Tuning a nanobody against ZapA

The target is the cell division protein ZapA from unclassified Betaproteobacteria, possibly a single domain of it: MGVRFKVVIGEQVYAIEVPEELLREAAEFHAKLDRDMDRGWQMGRQFVDRPDPLQRCQVVADKLLTSIIHDNQATAMLMAGYIAQRMPGAIGVDIDTSGEMQNTELLYA

The starting nanobody, numbered sequentially along its chain, was: QVQLVESGGALVQPGGSLRLSCAASGFKSNPAYMRWYRQAPGKEREWVAGMFSILDSRSYEDSVKGRFTISRDDARNTVYLQMNSLKPEDTAVYYCNVLRWRSYWGQGTQVTVSS

A model of the two together, with the target as the first chain:
Amino acid sequence: MGVRFKVVIGEQVYAIEVPEELLREAAEFHAKLDRDMDRGWQMGRQFVDRPDPLQRCQVVADKLLTSIIHDNQATAMLMAGYIAQRMPGAIGVDIDTSGEMQNTELLYA
Amino acid sequence: QVQLVESGGALVQPGGSLRLSCAASGFKSNPAYMRWYRQAPGKEREWVAGMFSILDSRSYEDSVKGRFTISRDDARNTVYLQMNSLKPEDTAVYYCNVLRWRSYWGQGTQVTVSS
Repeated sequence: MGVRFKVVIGEQVYAIEVPEELLREAAEFHAKLDRDMDRGWQMGRQFVDRPDPLQRCQVVADKLLTSIIHDNQATAMLMAGYIAQRMPGAIGVDIDTSGEMQNTELLYA
Repeated sequence: QVQLVESGGALVQPGGSLRLSCAASGFKSNPAYMRWYRQAPGKEREWVAGMFSILDSRSYEDSVKGRFTISRDDARNTVYLQMNSLKPEDTAVYYCNVLRWRSYWGQGTQVTVSS
């Protein structure tokens, strides 16, 4: 069945279906995202040496925002899948659009 | 206007083969996830196979694994389902599905495997 992940961008609400089989297929891709972030990440004006799980989801949420803006559904599914898998209590994300990605919040039931 | 048109459904004998096609049009960009579903009389629609193009991955429902192959022709914007070793329980209406922010469905094509 999979996960139906809510994405809030300003006043717009998107629902991204992430099929369960796709989550299995994407496991190595998600692991590579973690390896990339293990080296540190520039989060807005702050360089974060090793982002914690929430910060990683904020980085991925920024990629999710970009993918939605560019109508890149494949990347959007991969990014939503990452957040759903790494933060299993979350049902969605409210993505910051002001350039301060650490303002991005996960949504819970 | 998004349009999915399935074709290739037919009556075949058990053990036979059939190739279904799904021509997709009206999408602004290539669909990321294309799937085949089927619905037998009196049953719920069930997922059969999926293809996630960005990862070049293909996945199958257990009962069709090794018998069915999903593939894609990007030049024709068409997805295929090659069905080999058909069994009576494969009898169903087969639907193409594209997941592009929401699900889009074709009208279906009937596959009948006579016992």

Nothing here was measured in a lab; all structures and binding effects are computational predictions.

The first variant, G50R/R100G, ranked far higher than the starting nanobody, which had no reliable modelled placement on ZapA. The new Arg50 in CDR2 lay against the target's Glu21 and formed a salt bridge with Glu25, although it also came near the positive Arg24 on the same helix. In CDR3, the backbone of Gly100 hydrogen-bonded to ZapA's Gln73. Arginine suits an acidic patch, and glycine may have relieved crowding, but their contributions could not be separated. This became the working design.

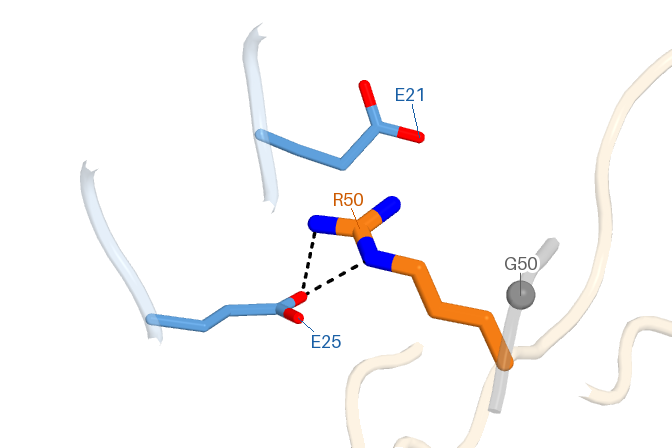
G50R with the target's Glu21 and Glu25, showing the old side chain in gray, the new one in orange and target residues in blue. These views use one predicted model apiece and draw its polar contacts as dashes; only those that persist from model to model count as bonds in the text.

S29Y/R50Y scored far below the working design and could not be placed on the target with confidence. Ser29 in CDR1 had hydrogen-bonded to the backbone of ZapA's Asp71, while Arg50 had supplied the salt bridge to Glu25. Tyrosine is much bulkier than serine and lacks arginine's charge, so either mutation could have been responsible.

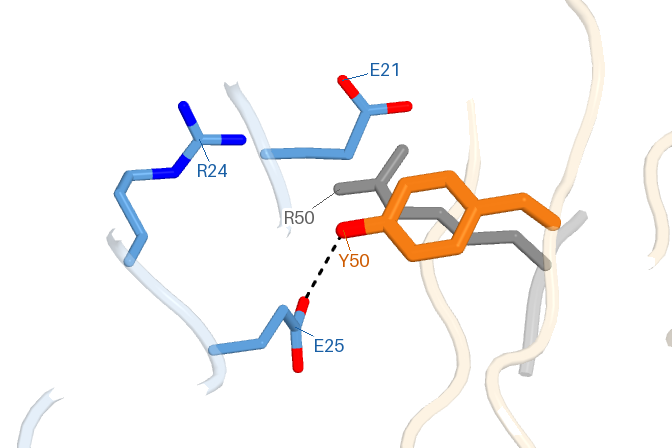
R50Y with the target's Glu21, Arg24 and Glu25.

Predicted affinity was much lower for Y33R/W101S, which also left the binding position uncertain. Tyr33 in CDR1 had rested on the target's Pro19 and Met77. Trp101 in CDR3 had covered ZapA's Ile16, Ile68, Asp71, Asn72, Gln73 and Ala76, and hydrogen-bonded to Asp71. Replacing both aromatic rings probably sacrificed a lot of buried surface, though the cost of each was unclear.

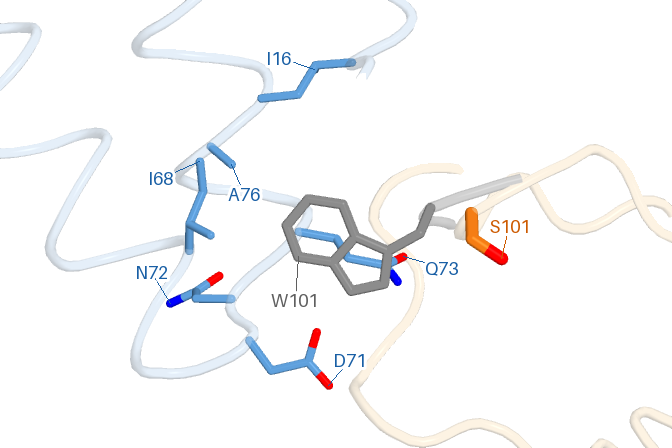
W101S with the target's Ile16, Ile68, Asp71, Asn72, Gln73 and Ala76.

S59H, in CDR2, was predicted to be neutral. Serine had only grazed the target's Glu25, whereas the larger histidine packed against it. The nanobody's Ser29 and Ser57 also gained hydrogen bonds, to ZapA's Asp71 and Glu25 respectively. These additions brought no clear advantage, and the mutation was not kept.

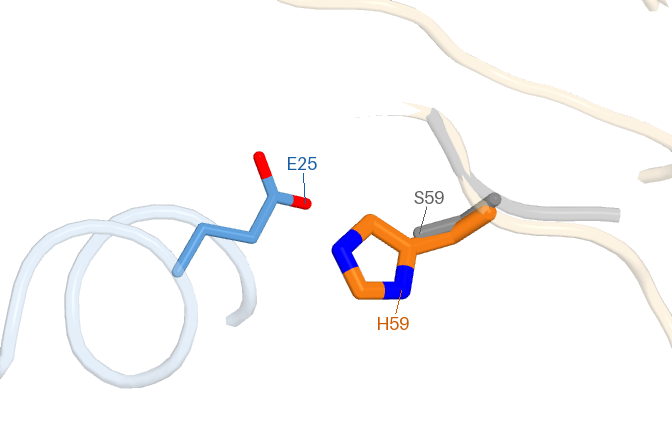
S59H with the target's Glu25.

The CDR1 mutation R35I was predicted to be very harmful. Arg35 had formed a salt bridge with ZapA's Glu21, but the shorter, uncharged isoleucine made no lasting contact with the target. The nanobody's Leu99 also lost its packing against the target's Glu17. This suggested that a long, positive side chain at position 35 helps anchor the nanobody to the acidic helix.

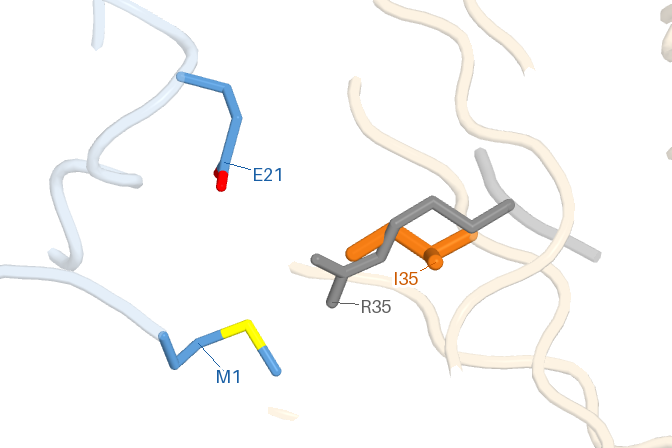
R35I with the target's Met1 and Glu21.

K28R, also in CDR1, ranked about level with the working design and was set aside. Lysine and arginine both merely brushed the target's Asp71. Exchanging one long, positive side chain for another at the edge of the interface apparently changed little.

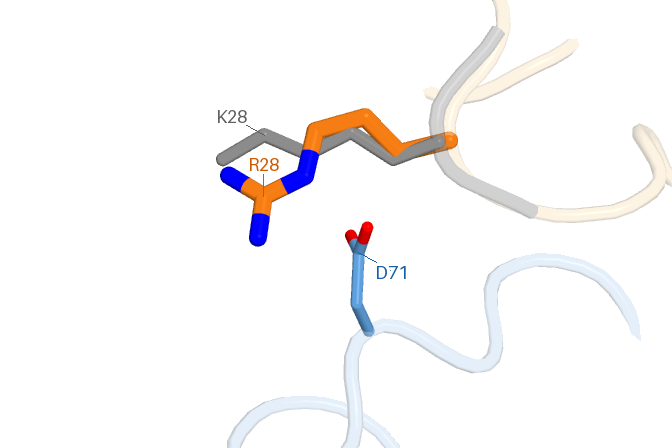
K28R with the target's Asp71.

With F52P in CDR2, predicted affinity was far lower. Phe52 had sat on a hydrophobic patch formed by ZapA's Leu22, Met77 and Leu78, while proline made only glancing contact with Glu25. The neighboring loops adjusted: the nanobody's Asn30, Ala32 and Tyr33 picked up contacts, but Ala32 left the target's Ala74, Leu99 left Glu17, and Gly100 lost its hydrogen bond to Gln73. Proline probably left the patch poorly covered, and its rigid backbone may also have distorted CDR2.

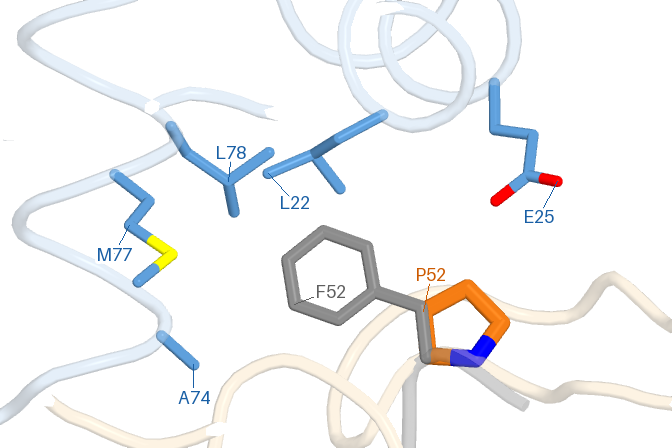
F52P with the target's Leu22, Glu25, Ala74, Met77 and Leu78.

L99Y, in CDR3, ranked far lower. Leu99 had fitted against the target's Glu17, Pro19 and Met77, and with tyrosine there the complex no longer had a dependable predicted arrangement. A long, rigid ring with a polar tip may be too much for the space that leucine occupied.

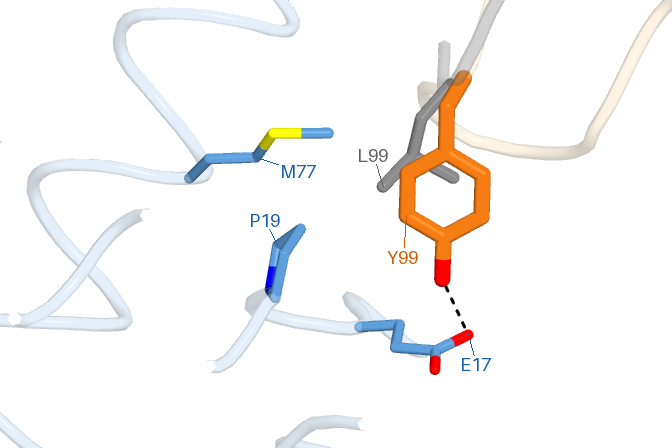
L99Y with the target's Glu17, Pro19 and Met77.

The pair A32M/L99Y likewise scored far below the working design, again without a convincing placement. Ala32 in CDR1 had packed against ZapA's Ala74, a close approach that may leave little room for methionine. However, L99Y had been enough to cause such a drop alone, so this variant showed only that A32M did not rescue it.

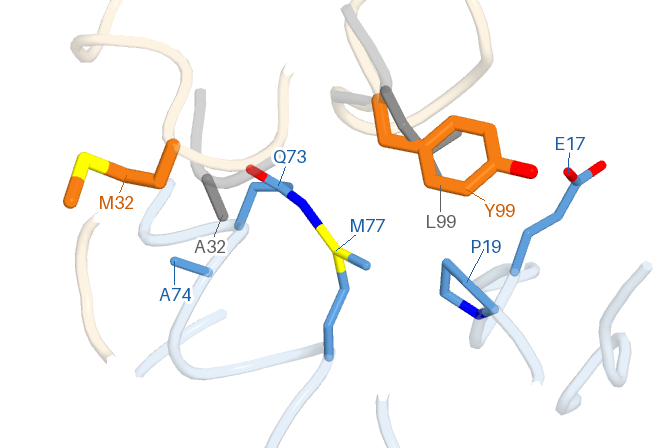
A32M/L99Y with the target's Glu17, Pro19, Gln73, Ala74 and Met77.

A32F/L55S was predicted to be strongly deleterious, and its position on ZapA was unresolved. Leu55 in CDR2 had made hydrophobic contacts with the target's Ala26, Phe29 and Leu78, which a small, polar serine would struggle to replace. Phenylalanine at position 32 could also have collided with the target around Ala74. Either effect, or both, might explain the result.

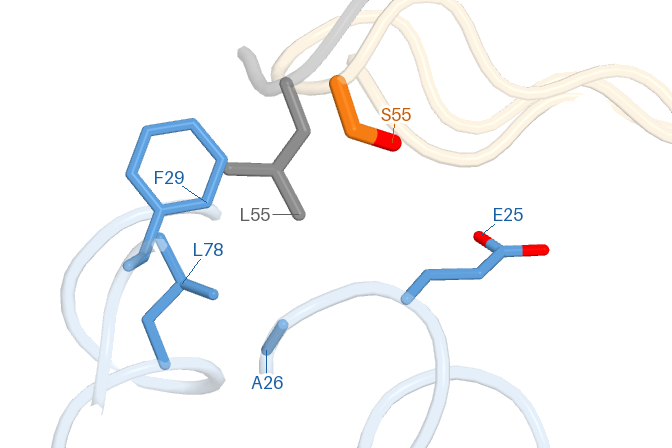
L55S with the target's Glu25, Ala26, Phe29 and Leu78.

Y33S on its own ranked far lower, with no trustworthy model of the complex. Serine kept a hydroxyl group but gave up the ring that had lain against ZapA's Pro19 and Met77. Together with the earlier variant carrying arginine here, this suggested that position 33 depends on aromatic packing.

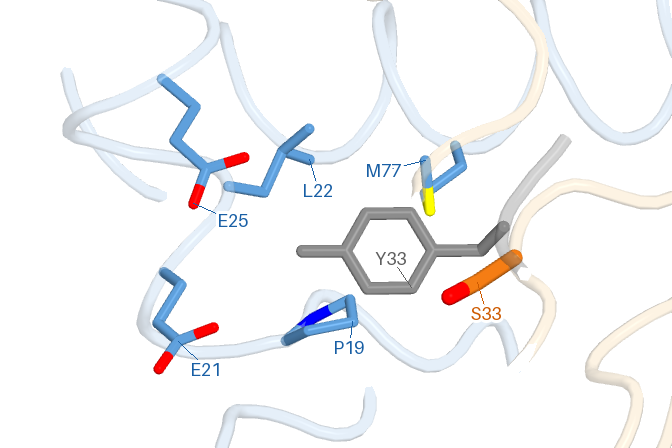
Y33S with the target's Pro19, Glu21, Leu22, Glu25 and Met77.

Predicted affinity was higher with I54L in CDR2. Isoleucine had contacted the target's Ala74 and Leu78, and leucine kept both while also reaching Thr75. Nearby, the nanobody's Ala32 gained packing against ZapA's Met77, and Tyr33 against Leu22 and Glu25, although Gly100 lost its backbone hydrogen bond to Gln73. Leucine is the same size as isoleucine but branches farther from the backbone, which may have let the loops settle more snugly on the helices. The working design now included I54L.

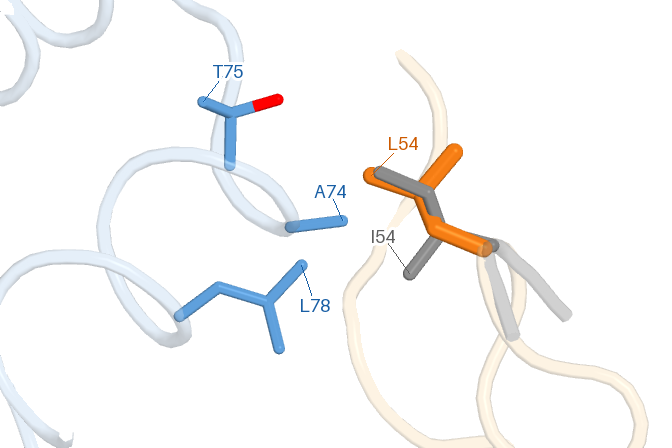
I54L with the target's Ala74, Thr75 and Leu78.

G100L, in CDR3, scored below this updated design. Gly100 had only skimmed the target's Gln73, and leucine made similarly faint contact with Asp71 and Gln73. Elsewhere, the nanobody's Ser29 and Ala32 gained packing and Arg50 added a salt bridge to ZapA's Glu21. However, Ala32 lost the target's Met77, and Tyr33 lost both its packing on Leu22 and a hydrogen bond to Glu25. The extra bulk seemed to shift the fit while burying little surface itself.

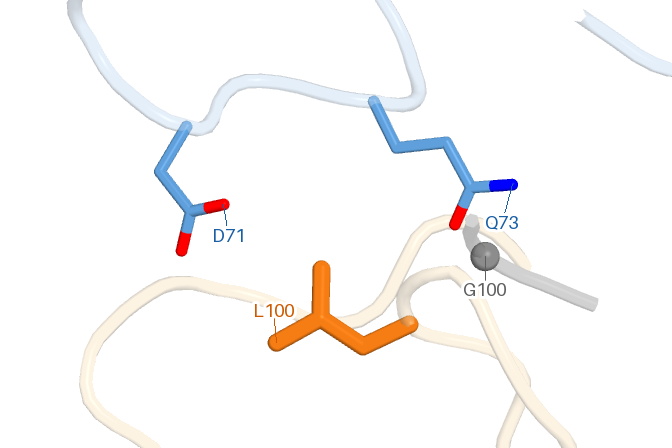
G100L with the target's Asp71 and Gln73.

S59H, tried again with Leu54 in place, was predicted to be beneficial. In this background Ser59 had hydrogen-bonded to ZapA's Glu25, and histidine replaced that bond with packing against the same residue. The nanobody's Ser29 gained a hydrogen bond to the target's Gln73, while Tyr33 stopped packing on Glu25. The contacts did not clearly explain why a previously neutral mutation now helped, but its value apparently depended on the surrounding fit. It joined the working design.

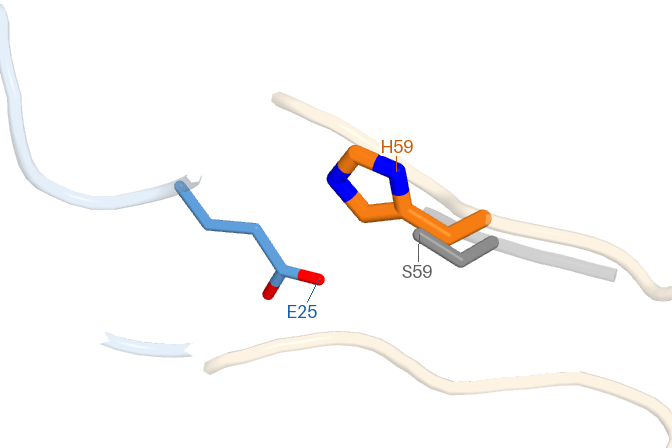
S59H in the Leu54 background, with the target's Glu25.

Next door in CDR2, R58T was predicted to be harmless, with no gain either. Neither arginine nor threonine kept in contact with ZapA, which probably explains why losing the charge mattered so little. The working design retained Arg58.

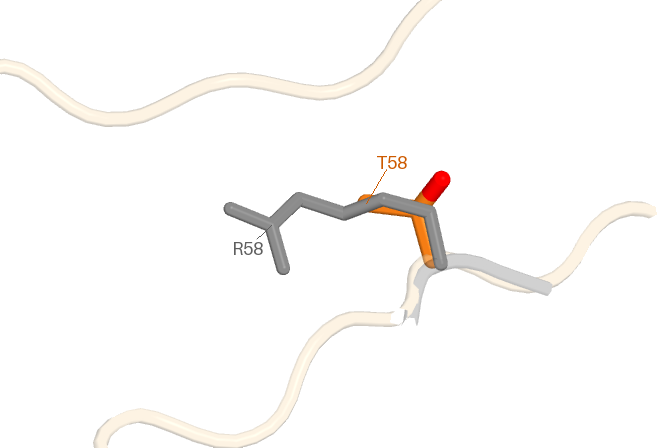
R58T, with no target residue close enough to be drawn.

L99I ranked lower. Isoleucine preserved the CDR3 contacts with the target's Glu17 and Met77 but missed Pro19. The nanobody's Trp101 also lost a backbone hydrogen bond to ZapA's Gln73, although Ala32 gained packing against that residue. As with tyrosine, shape seemed to matter here: even an isomer of leucine fitted less well.

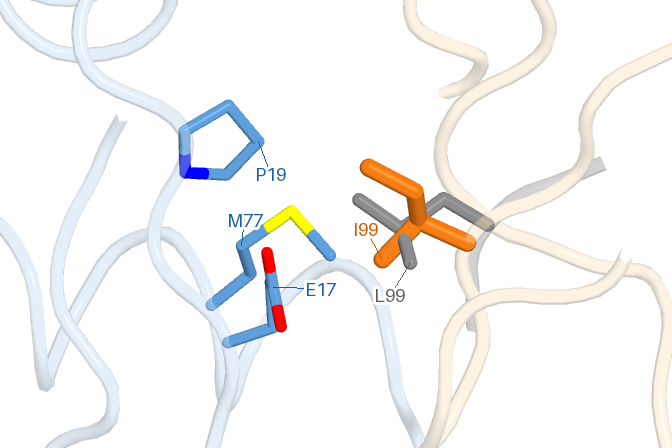
L99I with the target's Glu17, Pro19 and Met77.

M34Y, in CDR1, scored above the working design and was carried forward. Neither methionine nor tyrosine made a persistent contact with ZapA. The backbone of the nanobody's Ser29 gained a hydrogen bond to the target's Gln73, while Leu54 lost Thr75 and Leu55 lost Glu25. These small shifts did not account for the result. Position 34 usually points into the nanobody's core, so tyrosine may have acted indirectly by adjusting CDR1.

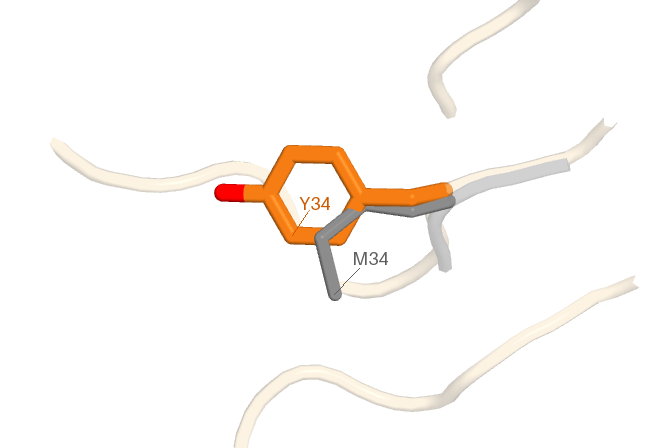
M34Y, with no target residue near enough to be shown.

For L99A, predicted affinity was lower. Alanine gave up leucine's packing against the target's Glu17 and Pro19 and barely reached Met77, probably leaving a gap. With larger, smaller and differently branched replacements all ranking lower, leucine appeared to match this site closely.

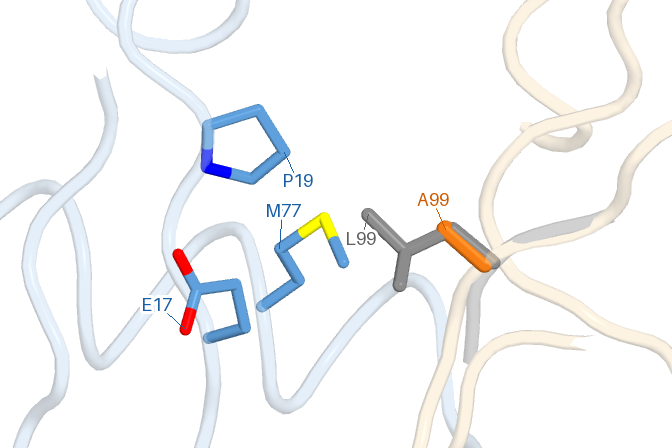
L99A with the target's Glu17, Pro19 and Met77.

The best design overall carried M34Y/G50R/I54L/S59H/R100G. It ranked far higher than the starting nanobody and had a confidently predicted interface.

Its sequence was: QVQLVESGGALVQPGGSLRLSCAASGFKSNPAYYRWYRQAPGKEREWVARMFSLLDSRHYEDSVKGRFTISRDDARNTVYLQMNSLKPEDTAVYYCNVLGWRSYWGQGTQVTVSS

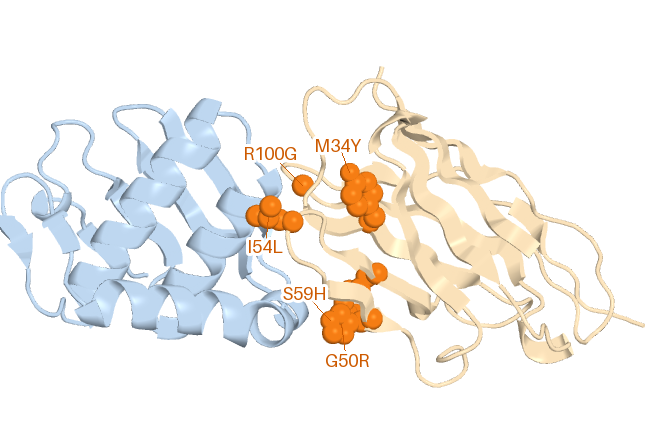
The final complex, with ZapA in pale blue, the nanobody in pale orange and the side chains that differ from the start as orange spheres.

For this face of ZapA, the predictions favored positive charge beside well-fitted hydrophobic packing. The target's Glu21 and Glu25 were met by the nanobody's Arg35 and Arg50, with Tyr33 and His59 also engaging Glu25. Its hydrophobic surface around Pro19, Leu22, Ala74, Met77 and Leu78 called for aromatic rings at nanobody positions 33 and 52, alongside leucines at 54 and 99. Leu55 extended the coverage to ZapA's Ala26 and Phe29, while Trp101 and the small Ser29 held the region around Asp71 and Gln73. Ser29, Ala32, Arg50, Leu55 and Trp101 were supported by their contacts, but their mutations were only tested in pairs.

The predictions also favored keeping nanobody position 100 small, and probably position 32, with tyrosine at 34 in a supporting role. Positions 28 and 58 tolerated the mutations tried. The changes to avoid were removing the charge at 35, stripping the ring from 33 or 52, and altering the size or branching of Leu99.